The target is a bacterial PhnB-like domain-containing protein: MTVRITPHLAFNGTCRDAFAFYAEVLGGEITLMMTHGESPMTDQFPPEWADAVLHATLTLDRGEISGADAPPEIYAKPAGTTVTLTFDDRDEAERVFTALAKGGSIYLDFAETFWSKGFGMCTDRYDQHWMINTVGEM

The binder is a nanobody, numbered sequentially along its chain, and it starts as: QVQLQESGGGLVQPGGSLRLSCAASGSISSSDPVGWYRQAPGKQREPVAISDLEGTTKYAEPVKGRFTISRDNAQNKVYLQMNSLKPEDTAVYYCWLFQIGSIRLSWGQGTQVTVSS

Backbone model:
Amino acid sequence: MTVRITPHLAFNGTCRDAFAFYAEVLGGEITLMMTHGESPMTDQFPPEWADAVLHATLTLDRGEISGADAPPEIYAKPAGTTVTLTFDDRDEAERVFTALAKGGSIYLDFAETFWSKGFGMCTDRYDQHWMINTVGEM
Amino acid sequence: QVQLQESGGGLVQPGGSLRLSCAASGSISSSDPVGWYRQAPGKQREPVAISDLEGTTKYAEPVKGRFTISRDNAQNKVYLQMNSLKPEDTAVYYCWLFQIGSIRLSWGQGTQVTVSS
Repeated sequence: MTVRITPHLAFNGTCRDAFAFYAEVLGGEITLMMTHGESPMTDQFPPEWADAVLHATLTLDRGEISGADAPPEIYAKPAGTTVTLTFDDRDEAERVFTALAKGGSIYLDFAETFWSKGFGMCTDRYDQHWMINTVGEM
Repeated sequence: QVQLQESGGGLVQPGGSLRLSCAASGSISSSDPVGWYRQAPGKQREPVAISDLEGTTKYAEPVKGRFTISRDNAQNKVYLQMNSLKPEDTAVYYCWLFQIGSIRLSWGQGTQVTVSS
């Protein structure tokens, strides 16, 4: 099977700021940042949408995260889906969790659990939901 | 809250085998961590085996190579296959389940395993 999975995150005008934040927290590279004003379809949108993100890609060591600004009539606050980030290093996982949770909310604070040396669940300041896990031995 | 019920314990001779089963009263998501703990007389409860949210299995050092955790999510069951049993494996064995969606930990009532000649 050759299918690939890429999380695609929806934003309400904050995609550029969110992806800059994710690049700082996670590392990696923003390999695409295209606005509506830069697209071949720029004449089909109101001028005030010129800076809205049509598509963004953050490329990481082992995957990608994509996102875009949804029009107001389509945008819904994310719910029911969570992106899981799994780290080999607990200290790195804790730093990422803490950074993502800043300005957001914590559902389960980062700590050792019955199955993980470090696990936490949060919503970031852009309303995206995260689980942070650590690989490791018992 | 999901109810957990262990079964399959009993008395077995050293070197024997037992298969513990843990039945859940409701649906188990394939992403929900599950595992087994045990408590020997006069000792603290200790971990035995884990199947984490990504399906990776982990084992305590004393049981590696002898015990195998598995799950049947369609039947809402978790298993612990215990081979080459030793007297030091004598304990009450508890299954546990963590439901990530509701942030809820459930424990079973325990099943006694006694390894003795």

Let's look at the site. The target's strands offer T84, T86, Y107, L108, F119, M121, M131 and N133, and its loops add F114, W115 and the stretch from V135 to M138. Much of this surface is nonpolar. Every structure and every effect on binding we'll see is computed, not measured.

Each candidate modifies the incumbent, our best design so far, and the substitutions are always in the binder.

## Candidate 1

We begin in CDR2 with Y59→R, where the tyrosine grazes the target's M138. The predicted outcome for engagement of the target is essentially no change, so the starting design stays. Arginine grazes M138 too, and the binder's K64 loses its salt bridge to the target's E137 at no evident cost.

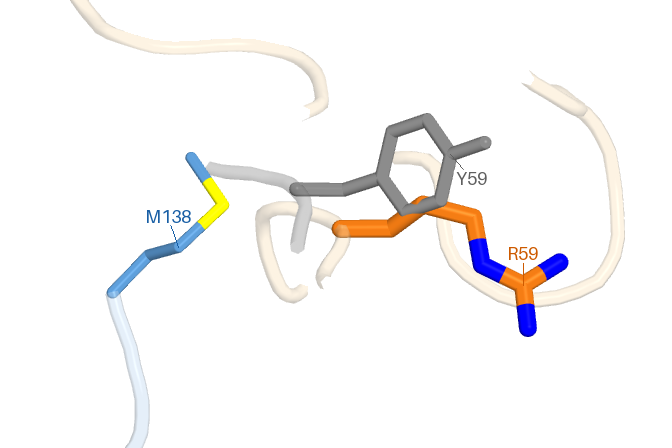
Y59→R beside the target's M138, with the old side chain gray, the new one orange and target residues blue. Dashes in these pictures mark polar contacts in a single prediction; the discussion ignores those that don't recur across predictions.

## Candidate 2

I100→Q replaces a CDR3 isoleucine resting against the target's M121 and M131. This is predicted to be strongly unfavorable for binding, and we discard it. No reliable pose emerges; plausibly, a polar amide is a poor partner for two greasy methionines.

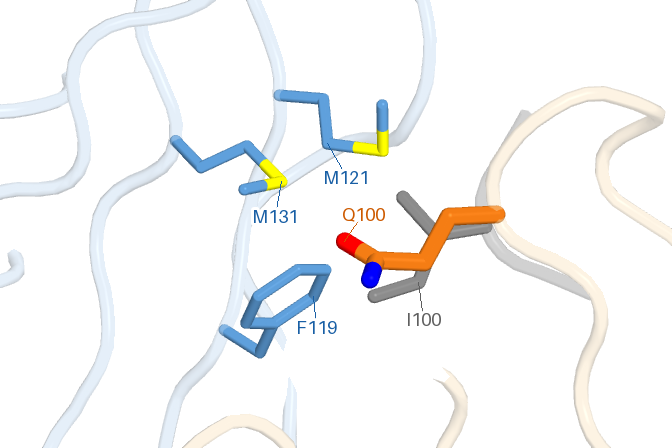
I100→Q, overlaid on the earlier pose, with the target's F119, M121 and M131.

## Candidate 3

In V34→A/L53→I, the CDR1 valine has no lasting target contact, while the CDR2 leucine lies against the target's F119, M131 and N133. Modelled binding surpasses the incumbent's, and both substitutions carry forward. A34 makes no lasting contact either; I53 trades M131 for W115. Branching nearer the backbone may suit that aromatic corner, but we can't divide the credit.

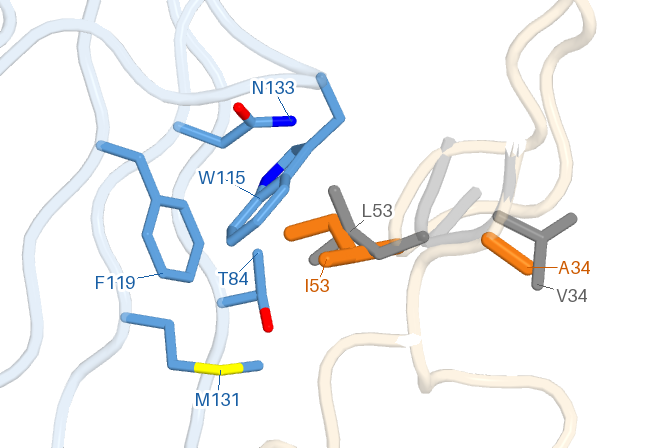
V34→A/L53→I near the target's T84, W115, F119, M131 and N133.

## Candidate 4

Next is I53→L/I100→P/I103→M/R104→P. The three isoleucines touch the target's W115, F119 and N133; M121 and M131; and Y107, respectively. R104 has no regular partner. The computed binding call is a large loss, so we move on without it. The pose is unresolved. Two backbone-restricting prolines could distort CDR3, though no substitution is isolated.

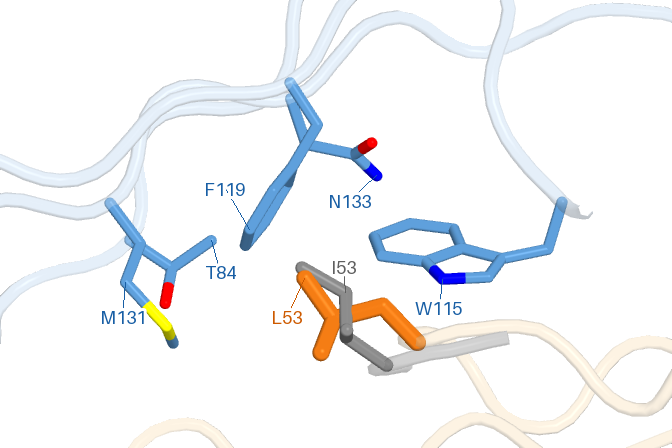
I53→L among the target's T84, W115, F119, M131 and N133.

## Candidate 5

E54→D shortens a CDR2 glutamate that leans on and hydrogen-bonds to the target's T86. For binding, the prediction is little effect; the incumbent stands. Aspartate loses touch with the target, and the binder's D52 and I53 leave W115. A new hydrogen bond from D52 to the target's N133 may compensate.

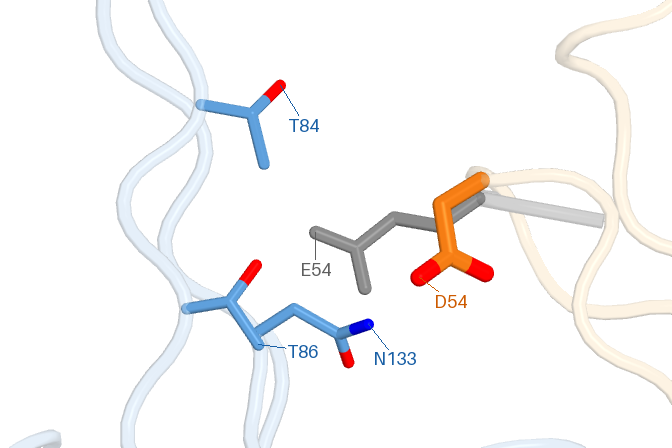
E54→D with the target's T84, T86 and N133.

## Candidate 6

I100→L swaps the isoleucine on the target's M121 and M131 for its isomer. Predicted engagement comes out about the same, and we keep isoleucine. Leucine contacts W115, F119 and M121, and its backbone hydrogen-bonds to Y107, while the binder's I53 picks up M131. Recalling glutamine, we might infer that nonpolar character matters more here than exact shape.

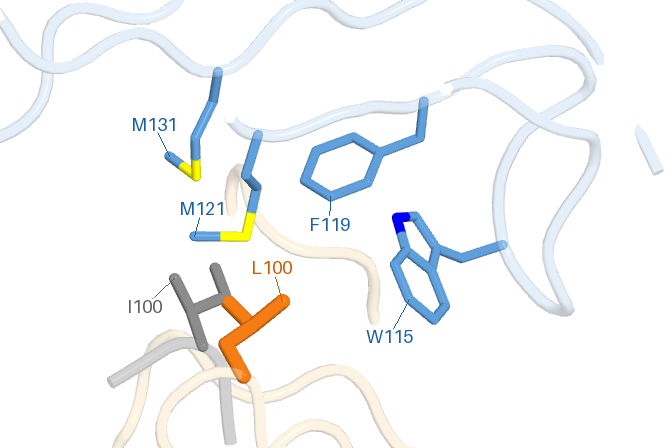
I100→L with the target's W115, F119, M121 and M131.

## Candidate 7

Y59→D/F98→S changes the tyrosine skimming the target's M138 and a CDR3 phenylalanine lying against W115. The pair is computed to be unfavorable for binding and is dropped. D59 still skims M138, but S98 hardly reaches W115, and the binder's D52 and K58 lose their contacts with that tryptophan. Despite new contacts elsewhere, removing the ring from beside W115 is a likely cause, though unproven.

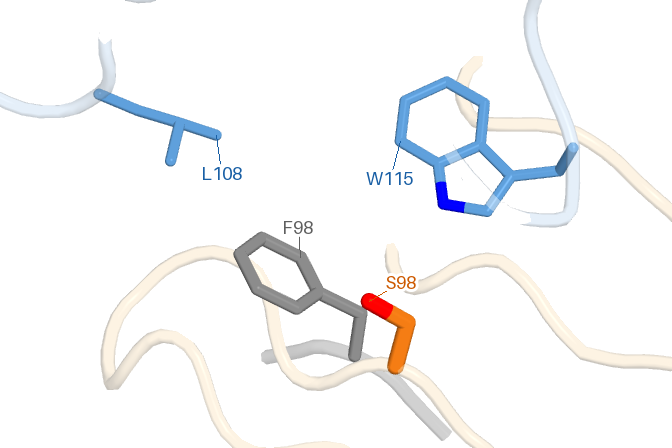
F98→S beside the target's L108 and W115.

## Candidate 8

I50→F enlarges a CDR2 residue touching the target's W115 and M138. Predicted binding exceeds the incumbent's, so F50 carries forward. The ring keeps both partners and adds G136 and E137. It probably fills the space between these two loops better, outweighing the lost hydrogen bond from the binder's K58 to the W115 backbone.

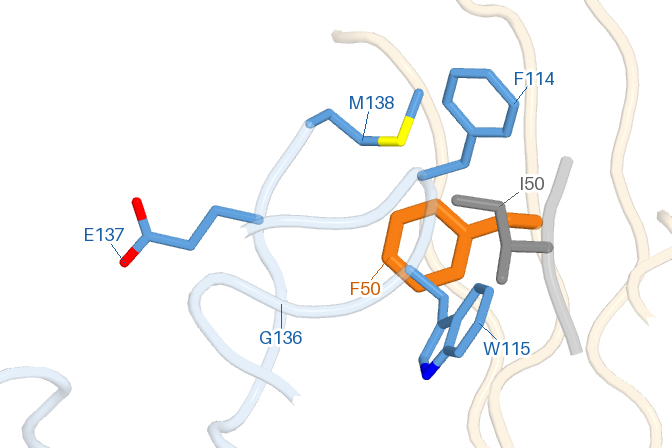
I50→F with the target's F114, W115, G136, E137 and M138.

## Candidate 9

Now consider D52→T/I53→Q/W96→F/F98→I. All four original residues touch the target's W115; I53 also meets F119 and N133, and W96, in CDR3, meets F114. The modelled call is a severe loss of binding, and the incumbent remains. We get no trustworthy pose. Reshaping so much of the tryptophan's surroundings at once may simply be too disruptive.

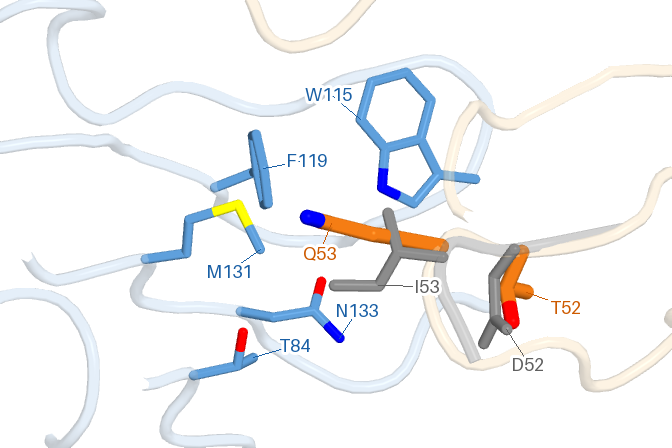
D52→T/I53→Q, overlaid on the earlier pose, near the target's T84, W115, F119, M131 and N133.

## Candidate 10

Y59→R returns, now with F50 present and the tyrosine still brushing the target's M138. The computed verdict on binding: no real effect, so tyrosine stays. Arginine makes the same glancing contact, which suggests a peripheral position.

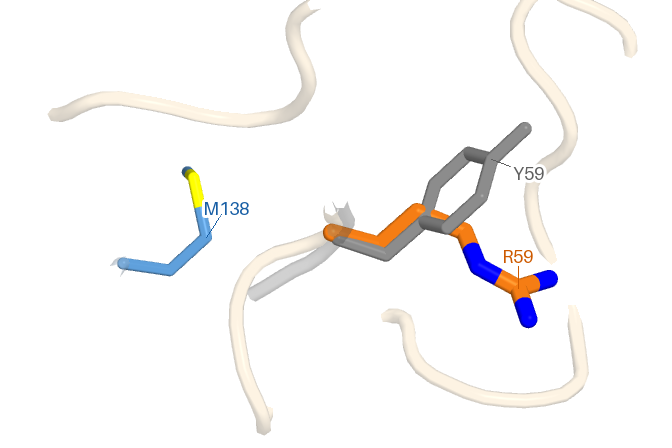
Y59→R next to the target's M138.

## Candidate 11

S29→A removes a hydroxyl from a CDR1 residue with no persistent target contact. The expected outcome for engagement is no appreciable change, and we leave it behind. Alanine finds no partner either, presumably because it sits too far away.

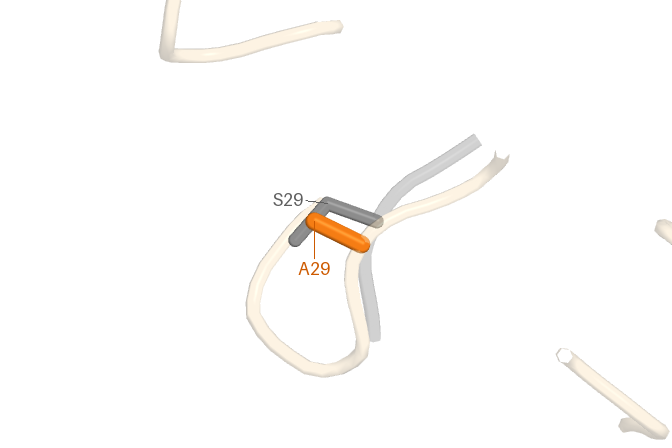
S29→A, with no target residue close enough to draw.

## Candidate 12

In P33→A/E54→F/W96→D/L105→Q, the CDR1 proline touches the target's W115, E54 bonds to T86, W96 meets F114 and W115, and L105 in CDR3 meets F114. The set is predicted to be neutral for binding and isn't adopted.

Yet much moves. A33 touches F114 and W115, and F54 settles on T84, M131 and N133. D96 keeps only F114, which Q105 leaves but the binder's F50 and F98 now reach. Gains and losses may cancel.

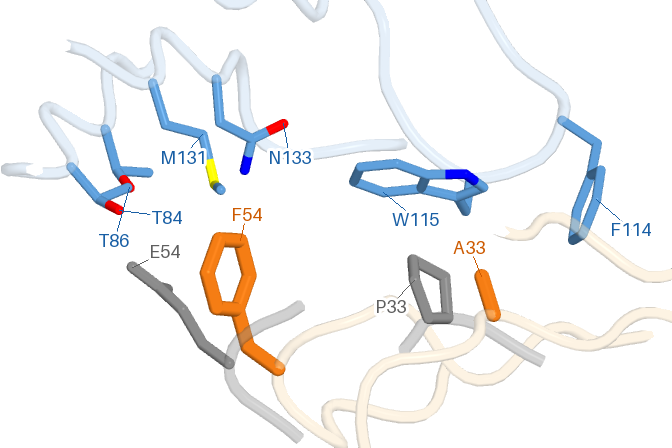
P33→A/E54→F with the target's T84, T86, F114, W115, M131 and N133.

## Candidate 13

Here is P33→A alone, at the proline against the target's W115. Modelled binding trails the incumbent's, so proline stays. Alanine still touches W115, and the contacts don't explain the drop. Perhaps proline's ring fits more snugly or steadies CDR1.

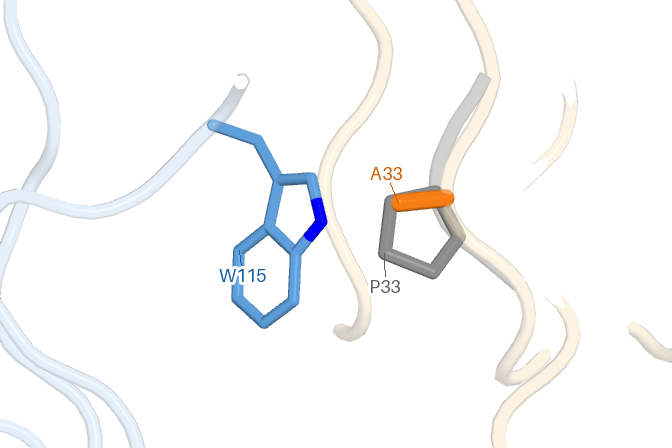
P33→A beside the target's W115.

## Candidate 14

P33→M puts a long, flexible side chain at that same contact with the target's W115. The predicted call is a large loss of binding, and we reject it. No dependable pose results. With smaller and larger replacements both faring worse alone, proline's compact rigidity seems to matter.

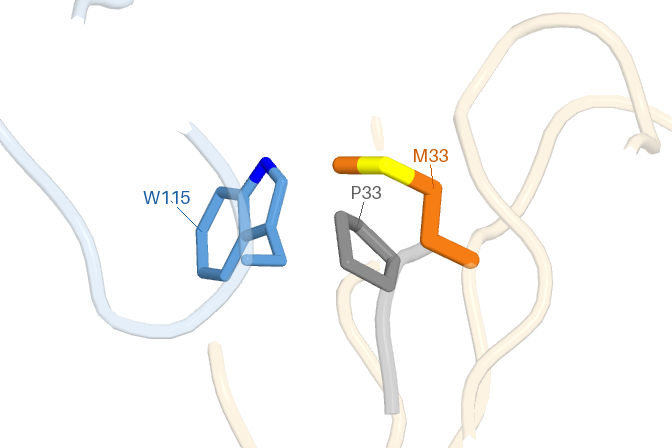
P33→M beside the target's W115.

## Candidate 15

Take F50→Q/Y59→F/F98→N/I100→S. F50 spans the target's W115 and G136 through M138, Y59 grazes M138, F98 touches W115, and I100 meets M121 and M131. The forecast for binding: very unfavorable, leaving the incumbent in place. The pose is uncertain, likely because three nonpolar contact residues turn polar together.

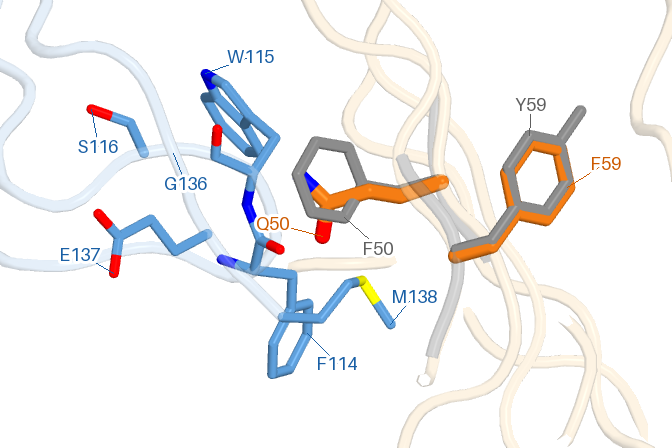
F50→Q/Y59→F, overlaid on the earlier pose, with the target's F114, W115, S116, G136, E137 and M138.

## Candidate 16

We revisit E54→D with F50 present, again replacing the glutamate bonded to the target's T86. The computed outcome for engagement is a loss, so glutamate stays. Aspartate again loses contact, but this time D52 gains no hydrogen bond, which may explain the difference.

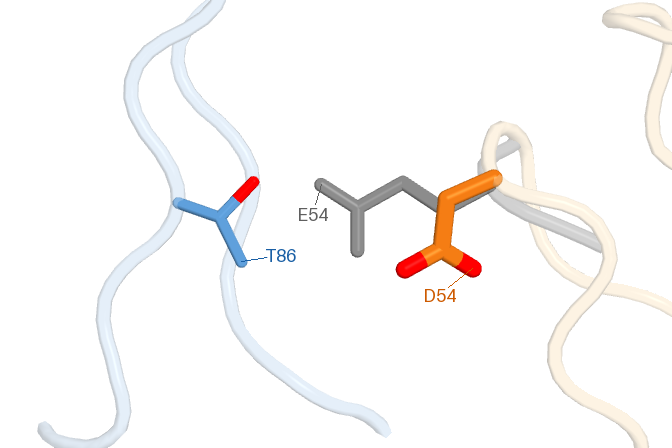
E54→D near the target's T86.

## Candidate 17

In E54→N/T56→I/Y59→R/W96→I, E54 bonds to the target's T86, T56 in CDR2 has no steady partner, Y59 grazes M138, and W96 touches F114 and W115. The combination is predicted to be favorable for binding, and all four carry forward.

N54 only brushes T86 and N133, I56 stays clear, and R59 grazes M138. I96 keeps F114, which loses the binder's W107 but gains its P33, F50 and F98. A smaller residue 96 may let F114 nestle among them, as candidate 12 also hints, but no substitution earns the credit alone.

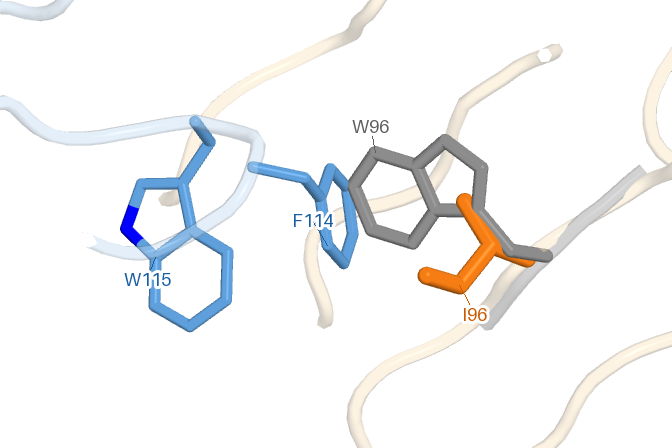
W96→I with the target's F114 and W115.

## What the target wants

That candidate is our best overall, with a confidently modelled interface and predicted binding far better than at the start. It carries V34→A/I50→F/L53→I/E54→N/T56→I/Y59→R/W96→I: QVQLQESGGGLVQPGGSLRLSCAASGSISSSDPAGWYRQAPGKQREPVAFSDINGITKRAEPVKGRFTISRDNAQNKVYLQMNSLKPEDTAVYYCILFQIGSIRLSWGQGTQVTVSS

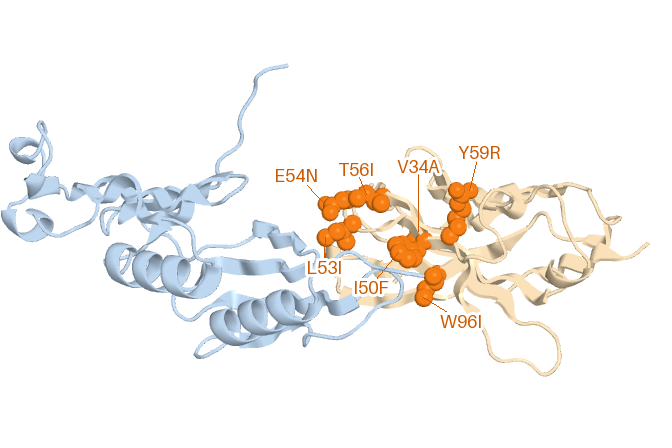
The final complex, target pale blue and binder pale orange, with side chains that differ from the start as orange spheres.

Above all, the predictions favor a nonpolar cradle for the target's F114 and W115. In the binder, that means proline at 33, phenylalanine at 50 reaching across to M138, and probably a ring at 98, supported by I53 and I96. The strand patch around the target's M121 and M131 favors isoleucine or leucine at binder position 100, with I103 alongside.

Individual polar contacts look more negotiable: the best design has no hydrogen bond from position 54 and no K64 salt bridge, though K58 still bonds to the target's G136 backbone. Positions 29 and 59 tolerate alanine and arginine, respectively.

The predictions argue against replacing P33 on its own, putting aspartate at 54 alongside F50, or making position 100 polar. Less certainly, since these changes came in groups, they also warn against polar residues at 50, 53 and 98 and prolines in CDR3.